# Side-chain swaps in a minibinder against pyruvate/ketoisovalerate oxidoreductase subunit gamma

The starting design is a 64-residue minibinder that rests a loop and a helix against the gamma subunit of pyruvate/ketoisovalerate oxidoreductase from Bacillota. Nothing here is measured: structures and outcomes alike are computed predictions.

Target sequence: MKEIRIHGRGGQGAVTTSEIIVYAAVQDGKFGACFPYFGFEKKGGPVSAFVRIDERKIREKNQVYNPNCIMVIDPTLLSSVDVFVGAKEDSILVINAKSIEDIEIPKNITKVAFIDANKASMDIFGKLLPNTIVLGAFVKATGWVSFDKVREKTREVWGPKNIQALEFGFENVTVLEVNGGNNDDKN

Starting design: GNFPFEYELGPDNVEEFMERALEALENGQITPEEFEELLKHAAVFDKKLAEEYLKKFEEWLAAQ

A model of the two together, with the target as the first chain:
Amino acid sequence: MKEIRIHGRGGQGAVTTSEIIVYAAVQDGKFGACFPYFGFEKKGGPVSAFVRIDERKIREKNQVYNPNCIMVIDPTLLSSVDVFVGAKEDSILVINAKSIEDIEIPKNITKVAFIDANKASMDIFGKLLPNTIVLGAFVKATGWVSFDKVREKTREVWGPKNIQALEFGFENVTVLEVNGGNNDDKN
Amino acid sequence: GNFPFEYELGPDNVEEFMERALEALENGQITPEEFEELLKHAAVFDKKLAEEYLKKFEEWLAAQ
């Protein structure tokens, strides 16, 4: 089972991002469920969204406490939220960041995918909309869902300009192995 | 029980999700604005079904 926890702020599309990932997984012939936490947080407050993907029916109906992939849409959360809590061994981090030199990455994270999605979203949209770029980076880094299915649903939900953002994230993410871990890209 | 919006949402359970949301609205557990937000999420998986529940929501509002 692949388990994803997505960290963002209210209004940054973390919940919708989880839904697009689940949609793409099901279109790939897998089982997917998202667990959008509808706490109705005010704009700007921390938000988490949760995804499960498996080859078998998903019976879990709770939040993802032990992810093997962590997505960080808004890196300002690193100062106030432990985005790494409960992460499994050999977990993957996908993060909106210009650099990871100043990020304290725990030993159980063995793959880091990062991209300056703030700059990219300013270049593409003229405003700070990093979520679709981080989604593209996620698809590249994990290969857990088909890019074409994510792209089709992204176009439907957020419109065609977000395709440029998605493609940018997919093509331009930097992927590093860290903490001496093996790259485990199996199911 | 569990609050219905802590349950999973996916392509195969949109109707169950929306029925629980409508019940929560009718019981005063969520606001009309919160119900509208849940409609947007359901529409990601099933636009036609979300439109059917939008009509049910409008009928409920008119009866208040």

The binder's opening loop runs along target residues Ala33 to Phe40, with a backbone hydrogen bond between binder Leu9 and target Cys34. Its second helix sets His41, Val44 and Phe45 around target Glu19, while binder Phe5, Phe17 and Leu38 gather at target Phe38.

## L9V and F45L

Do L9V and F45L improve the fit to the target? No, predicted binding worsens. Binder Leu9 lies against target Pro36, and binder Phe45 against target Glu19, Val22, Tyr23 and Cys34. The candidate has no reliable pose. Smaller side chains may underfill these sites, though neither swap can be singled out.

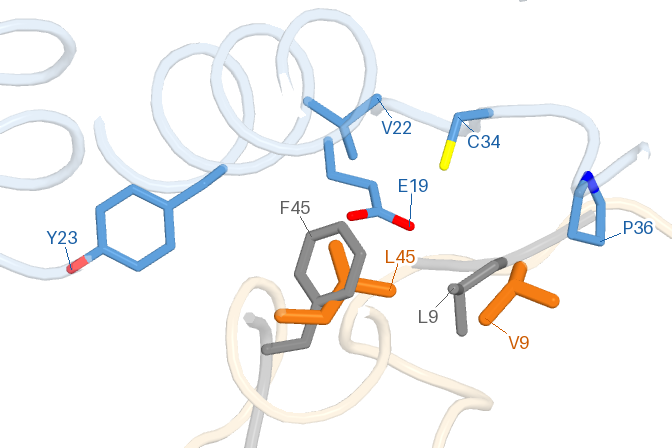
L9V and F45L near target Glu19, Val22, Tyr23, Cys34 and Pro36, with old side chains gray, new ones orange and target residues blue. Only one of the repeated predictions is pictured each time, with dashes for its possible hydrogen bonds; the text goes by what most predictions agree on, which may be fewer bonds.

## Y7M and H41N

True or false: Y7M with H41N strengthens binding. False; modelled binding is essentially unchanged, and neither swap is kept. Binder Tyr7 only grazes target Phe35 and Pro36, while binder His41 hydrogen-bonds to target Glu19. The candidate cannot be placed confidently, so contacts do not explain the tie.

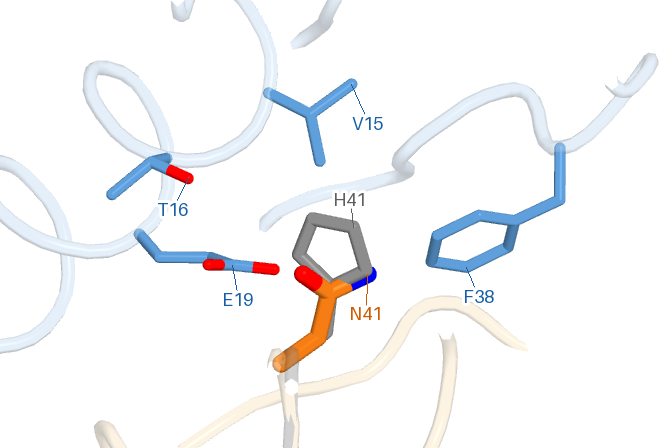
H41N overlaid on the earlier pose, near target Val15, Thr16, Glu19 and Phe38.

## V44I

Can I make V44I without losing binding? Yes, binding is predicted to improve, and this becomes the best design so far. Like valine, isoleucine touches target Glu19 and hydrogen-bonds through its backbone to target Lys153. Its extra carbon may fill the space better, but the contacts show no difference.

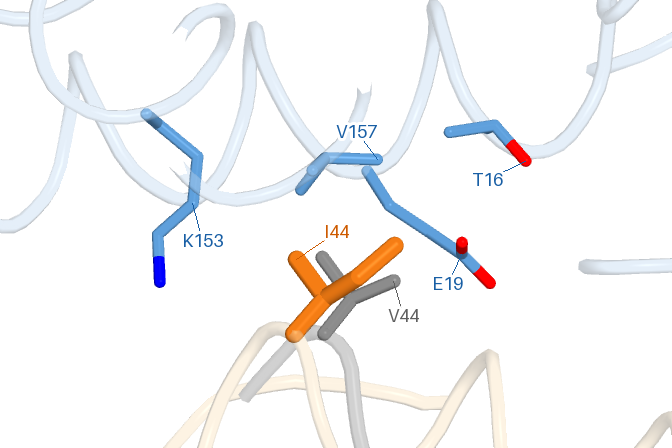
V44I beside target Thr16, Glu19, Lys153 and Val157.

## E6Q, E34L and L38I

Do E6Q, E34L and L38I damage binding? They don't; computed binding improves greatly, and all three are kept. Binder Gln6 still touches target Phe35 and Tyr37 and adds a hydrogen bond to the Phe35 backbone, plausibly because an amide can donate where glutamate cannot. Binder position 34, now hydrophobic, shifts from target Phe40 to Phe38, which binder Ile38 also touches. Elsewhere, binder Glu8, Leu9 and Phe17 gain packing with target Lys61, Cys34 and Pro36, respectively. The gain belongs to the swaps as a set.

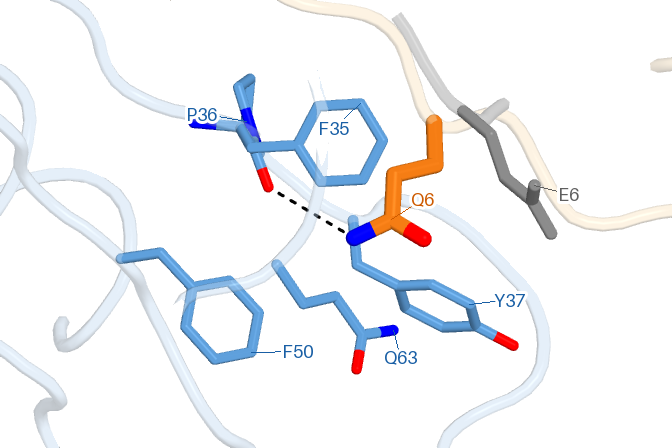
E6Q among target Phe35, Pro36, Tyr37, Phe50 and Gln63.

## H41N

True or false: H41N alone would outperform the best design so far. False, it is predicted to fall far short. Binder His41 nestles among target Val15, Thr16, Glu19 and Phe38, hydrogen-bonding to Glu19. With the shorter asparagine, no dependable pose emerges. Perhaps the earlier candidate carrying this swap tied because the starting interface had less to lose.

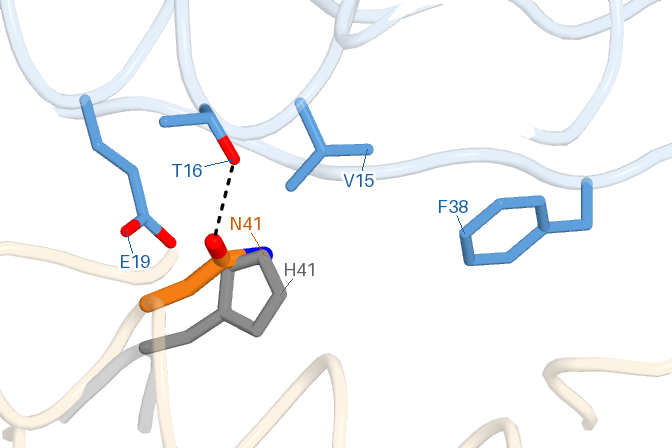
H41N beside target Val15, Thr16, Glu19 and Phe38.

## P4E and P11I

Do P4E and P11I raise, lower or preserve binding? They raise it in the prediction, and both carry forward. Binder Glu4 gives up proline's contact with target Phe40 and gains a hydrogen bond to target Tyr37. Binder Ile11 meets target Val26 as proline did, offering a larger hydrophobic surface. This candidate alone cannot separate their effects.

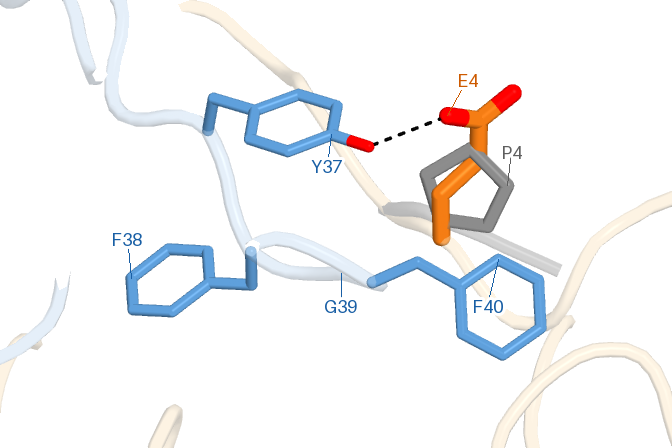
P4E beside target Tyr37, Phe38, Gly39 and Phe40.

## E8D and I38L

Do E8D and I38L make the interface more complementary? No, predicted binding worsens sharply. The shorter Asp8 of the binder keeps target Lys61 but loses Ala33, while binder Leu38 still meets target Phe38. Binder Asn2 and Phe5 lose packing, and Gln6 loses its hydrogen bond, suggesting that even conservative swaps can unsettle the loop.

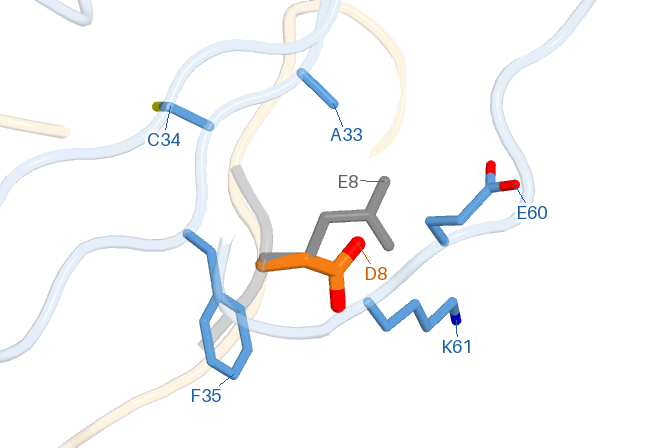
E8D near target Ala33, Cys34, Phe35, Glu60 and Lys61.

## Q6V

True or false: Q6V strengthens binding. False; modelled binding gets much weaker. Valine still touches target Phe35 and Tyr37, but its side chain cannot hydrogen-bond to the Phe35 backbone. Binder Glu4 also moves from target Tyr37 to Phe40, which binder Asn2 leaves. The glutamine's amide probably holds the loop in position.

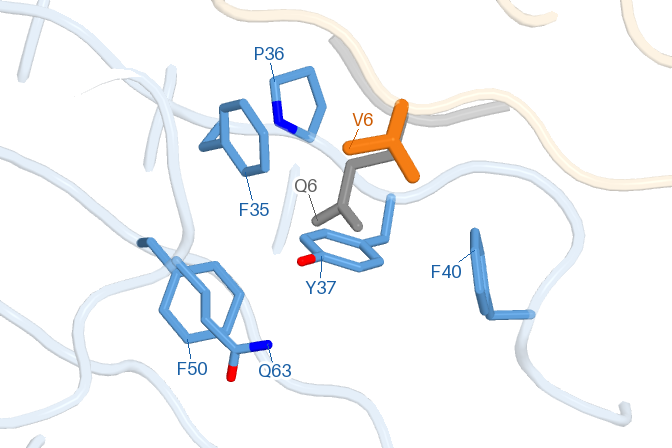
Q6V near target Phe35, Pro36, Tyr37 and Phe40.

## E4I, I38M and I44W

Can I combine E4I, I38M and I44W without losing binding? No, a steep drop is expected, and the pose becomes uncertain. Binder Glu4 can hydrogen-bond to target Tyr37 where isoleucine cannot, and binder Ile38 normally meets target Phe38. Tryptophan may also crowd target Glu19, Lys153 and Val157. Any of the three could be responsible.

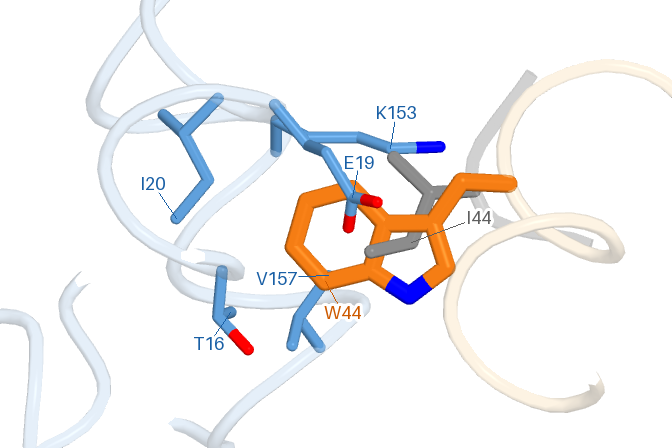
I44W near target Thr16, Glu19, Ile20, Lys153 and Val157.

## F17K

Does F17K damage binding? It does; predicted binding suffers badly, with no convincing pose. Phe17 reaches from the binder's first helix to target Pro36 and Phe38. A charged lysine likely suits that nonpolar patch poorly.

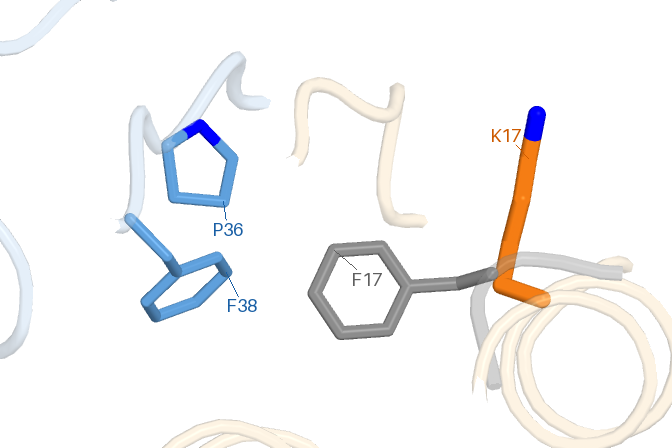
F17K beside target Pro36 and Phe38.

## F3R and F5M

True or false: F3R with F5M would beat the best design so far. False, its computed binding is far weaker, and its placement is unresolved. Binder Phe3 leans on target Phe40, while binder Phe5 joins target Phe38 through both packing and a backbone hydrogen bond. Losing either aromatic ring may loosen the loop.

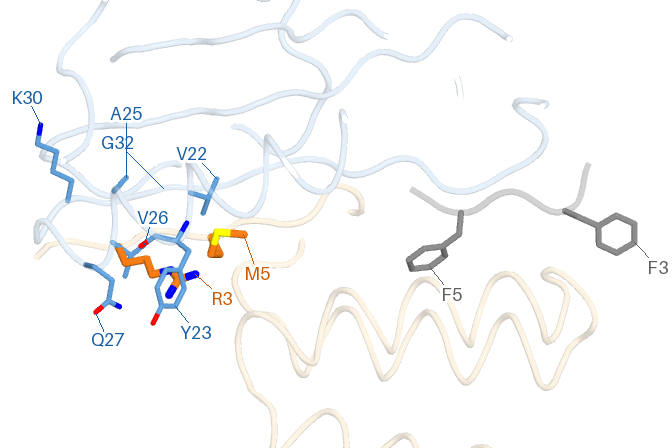
F3R and F5M overlaid on the earlier pose, with target Val22, Tyr23, Val26 and Lys30.

## F3W

Does F3W raise, lower or preserve binding? It lowers predicted binding. Tryptophan leaves target Phe40 and only brushes Phe38 and Gly39. Binder Ile11 gains target Tyr23, but binder Asn2 and Phe17 lose target Phe40 and Phe38, respectively. The larger ring apparently fits less well, despite being aromatic.

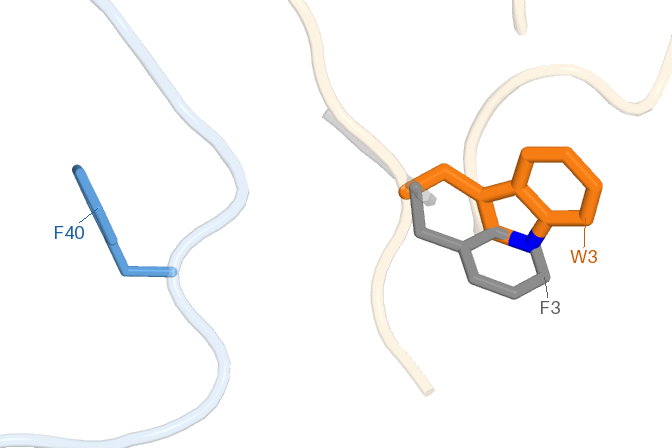
F3W beside target Phe40.

## E4P

Does E4P improve the fit? No, modelled binding is about the same, so binder Glu4 stays. Proline loses the hydrogen bond to target Tyr37 but touches both Tyr37 and Phe40. Since undoing P4E costs so little, P11I probably supplies the earlier gain from that pair.

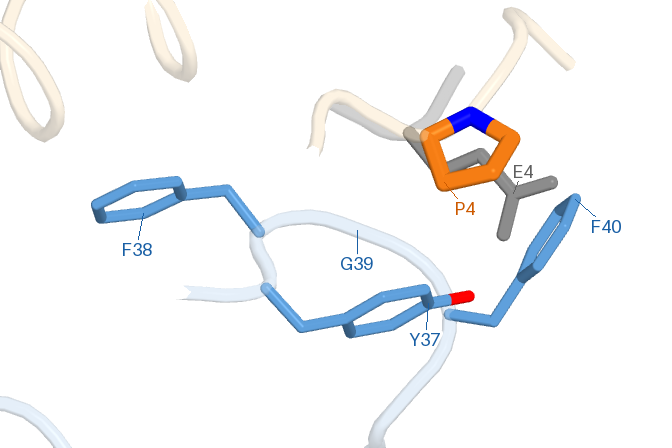
E4P beside target Tyr37, Phe38, Gly39 and Phe40.

## F5Q, L34M and H41S

True or false: F5Q, L34M and H41S together strengthen binding. False; predicted binding weakens greatly, and no trustworthy pose remains. All three original binder residues touch target Phe38, and His41 also hydrogen-bonds to target Glu19. Polar glutamine and small serine may leave the target's ring poorly covered, though the effects cannot be separated.

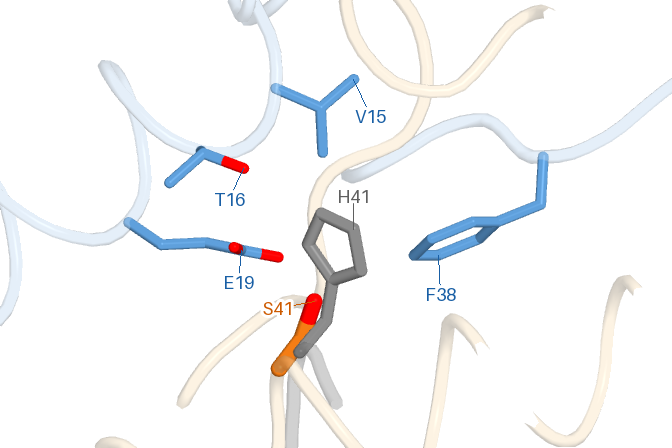
H41S overlaid on the earlier pose, near target Val15, Thr16, Glu19 and Phe38.

## E4R and F45E

Can I introduce E4R and F45E without losing binding? No, binding is expected to fall sharply, and the candidate has no clear placement. Arginine replaces the binder glutamate bonded to target Tyr37. F45E removes a ring from target Val22, Tyr23 and Cys34 and could put negative charge beside target Glu19, a plausible but unisolated cause.

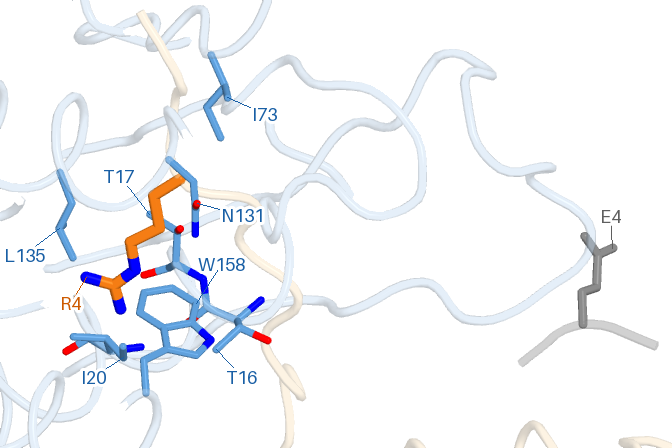
E4R overlaid on the earlier pose, with target Thr16, Ile20, Leu135 and Trp158.

## I44V

Does I44V harm binding? It does; computed binding declines, consistent with the earlier gain from V44I. Both side chains touch target Glu19, Lys153 and Val157, and the backbone hydrogen bond persists, so the contacts leave the preference unexplained.

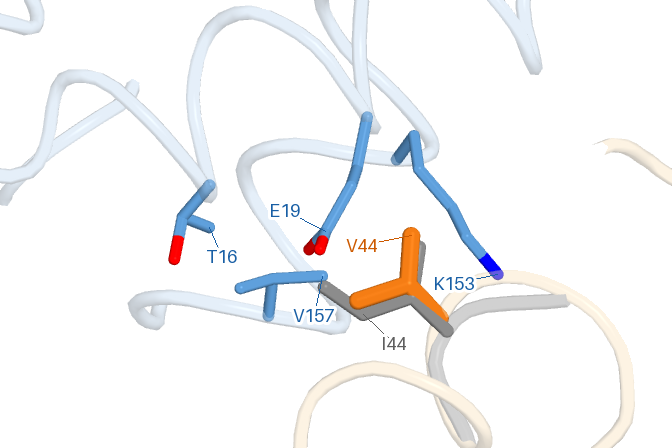
I44V beside target Thr16, Glu19, Lys153 and Val157.

## N2P and Q6Y

True or false: N2P with Q6Y would outperform the best design so far. False, it is predicted to do far worse, with no settled pose. Binder Asn2 touches target Phe40, and proline may constrain the loop there. Tyrosine removes the amide that bonds to target Phe35, echoing Q6V, although either swap could contribute.

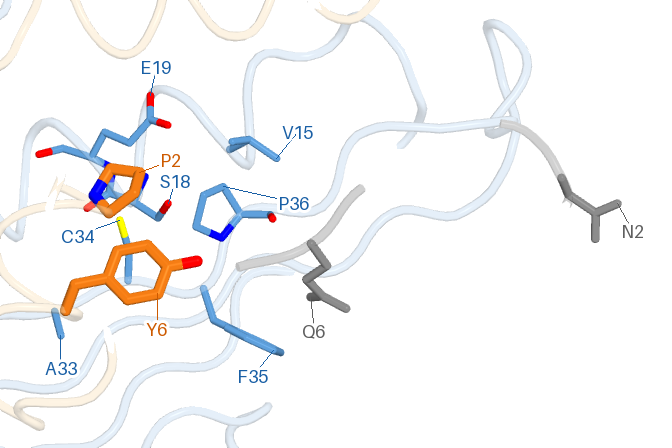
N2P and Q6Y overlaid on the earlier pose, with target Glu19, Ala33, Cys34 and Phe35.

## E8M, I38M and F45V

Do E8M, I38M and F45V raise, lower or preserve binding? They lower predicted binding greatly and leave the pose in doubt. Binder Glu8 lies against target Ala33 and Lys61, and binder Ile38 against target Phe38. Methionine removes the charge near that lysine, and valine probably cannot span the site of binder Phe45, but the cause is unresolved.

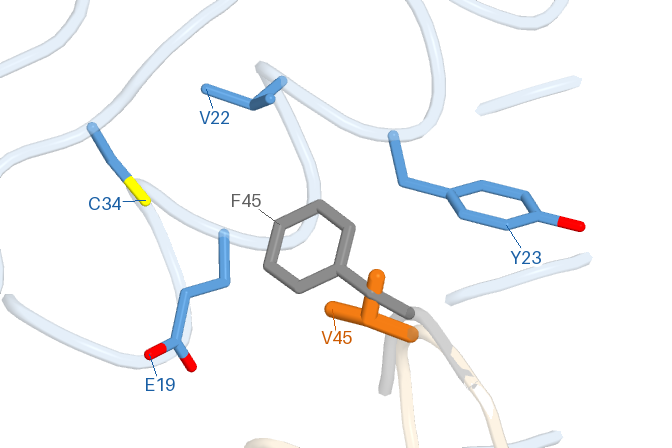
F45V overlaid on the earlier pose, near target Glu19, Val22, Tyr23 and Cys34.

## The final design

Which design comes out best? The one carrying P4E, E6Q, P11I, E34L, L38I and V44I, which has a confidently modelled interface and is predicted to bind far better than the start.

Final sequence: GNFEFQYELGIDNVEEFMERALEALENGQITPELFEEILKHAAIFDKKLAEEYLKKFEEWLAAQ

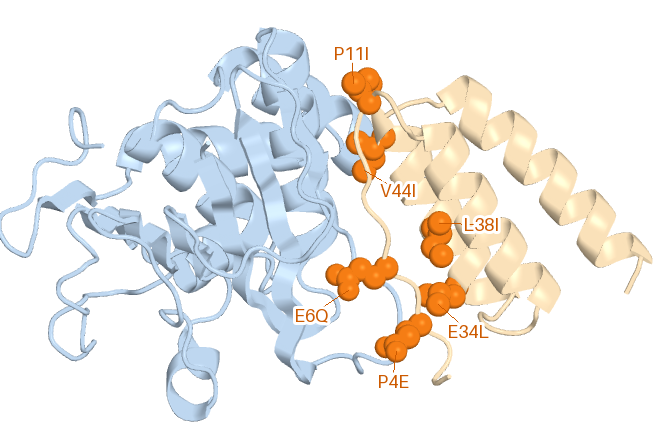
The final complex, with the target pale blue, the binder pale orange and side chains that differ from the start as orange spheres.

## What does this target want from a binder?

The predictions favor a binder loop held by backbone hydrogen bonds from Phe5 and Leu9 to target Phe38 and Cys34, with glutamine at binder position 6 bonding to the target's Phe35 backbone. They prefer phenylalanine at binder position 3 and probably isoleucine at 11, while position 4 accepts glutamate or proline.

They also favor a hydrophobic cluster around target Phe38, supplied by binder Phe5, Phe17, Leu34 and Ile38, of which only Phe17 is tested alone. Around target Glu19, the preferred binder residues are His41 for hydrogen bonding and packing, Ile44 over valine and, judging from combined swaps, aromatic Phe45.

The predictions argue against lysine at binder position 17, tryptophan at 3, losing the amide at 6, and smaller side chains at 41, 44 or 45. Even the conservative pairing of E8D with I38L is best avoided.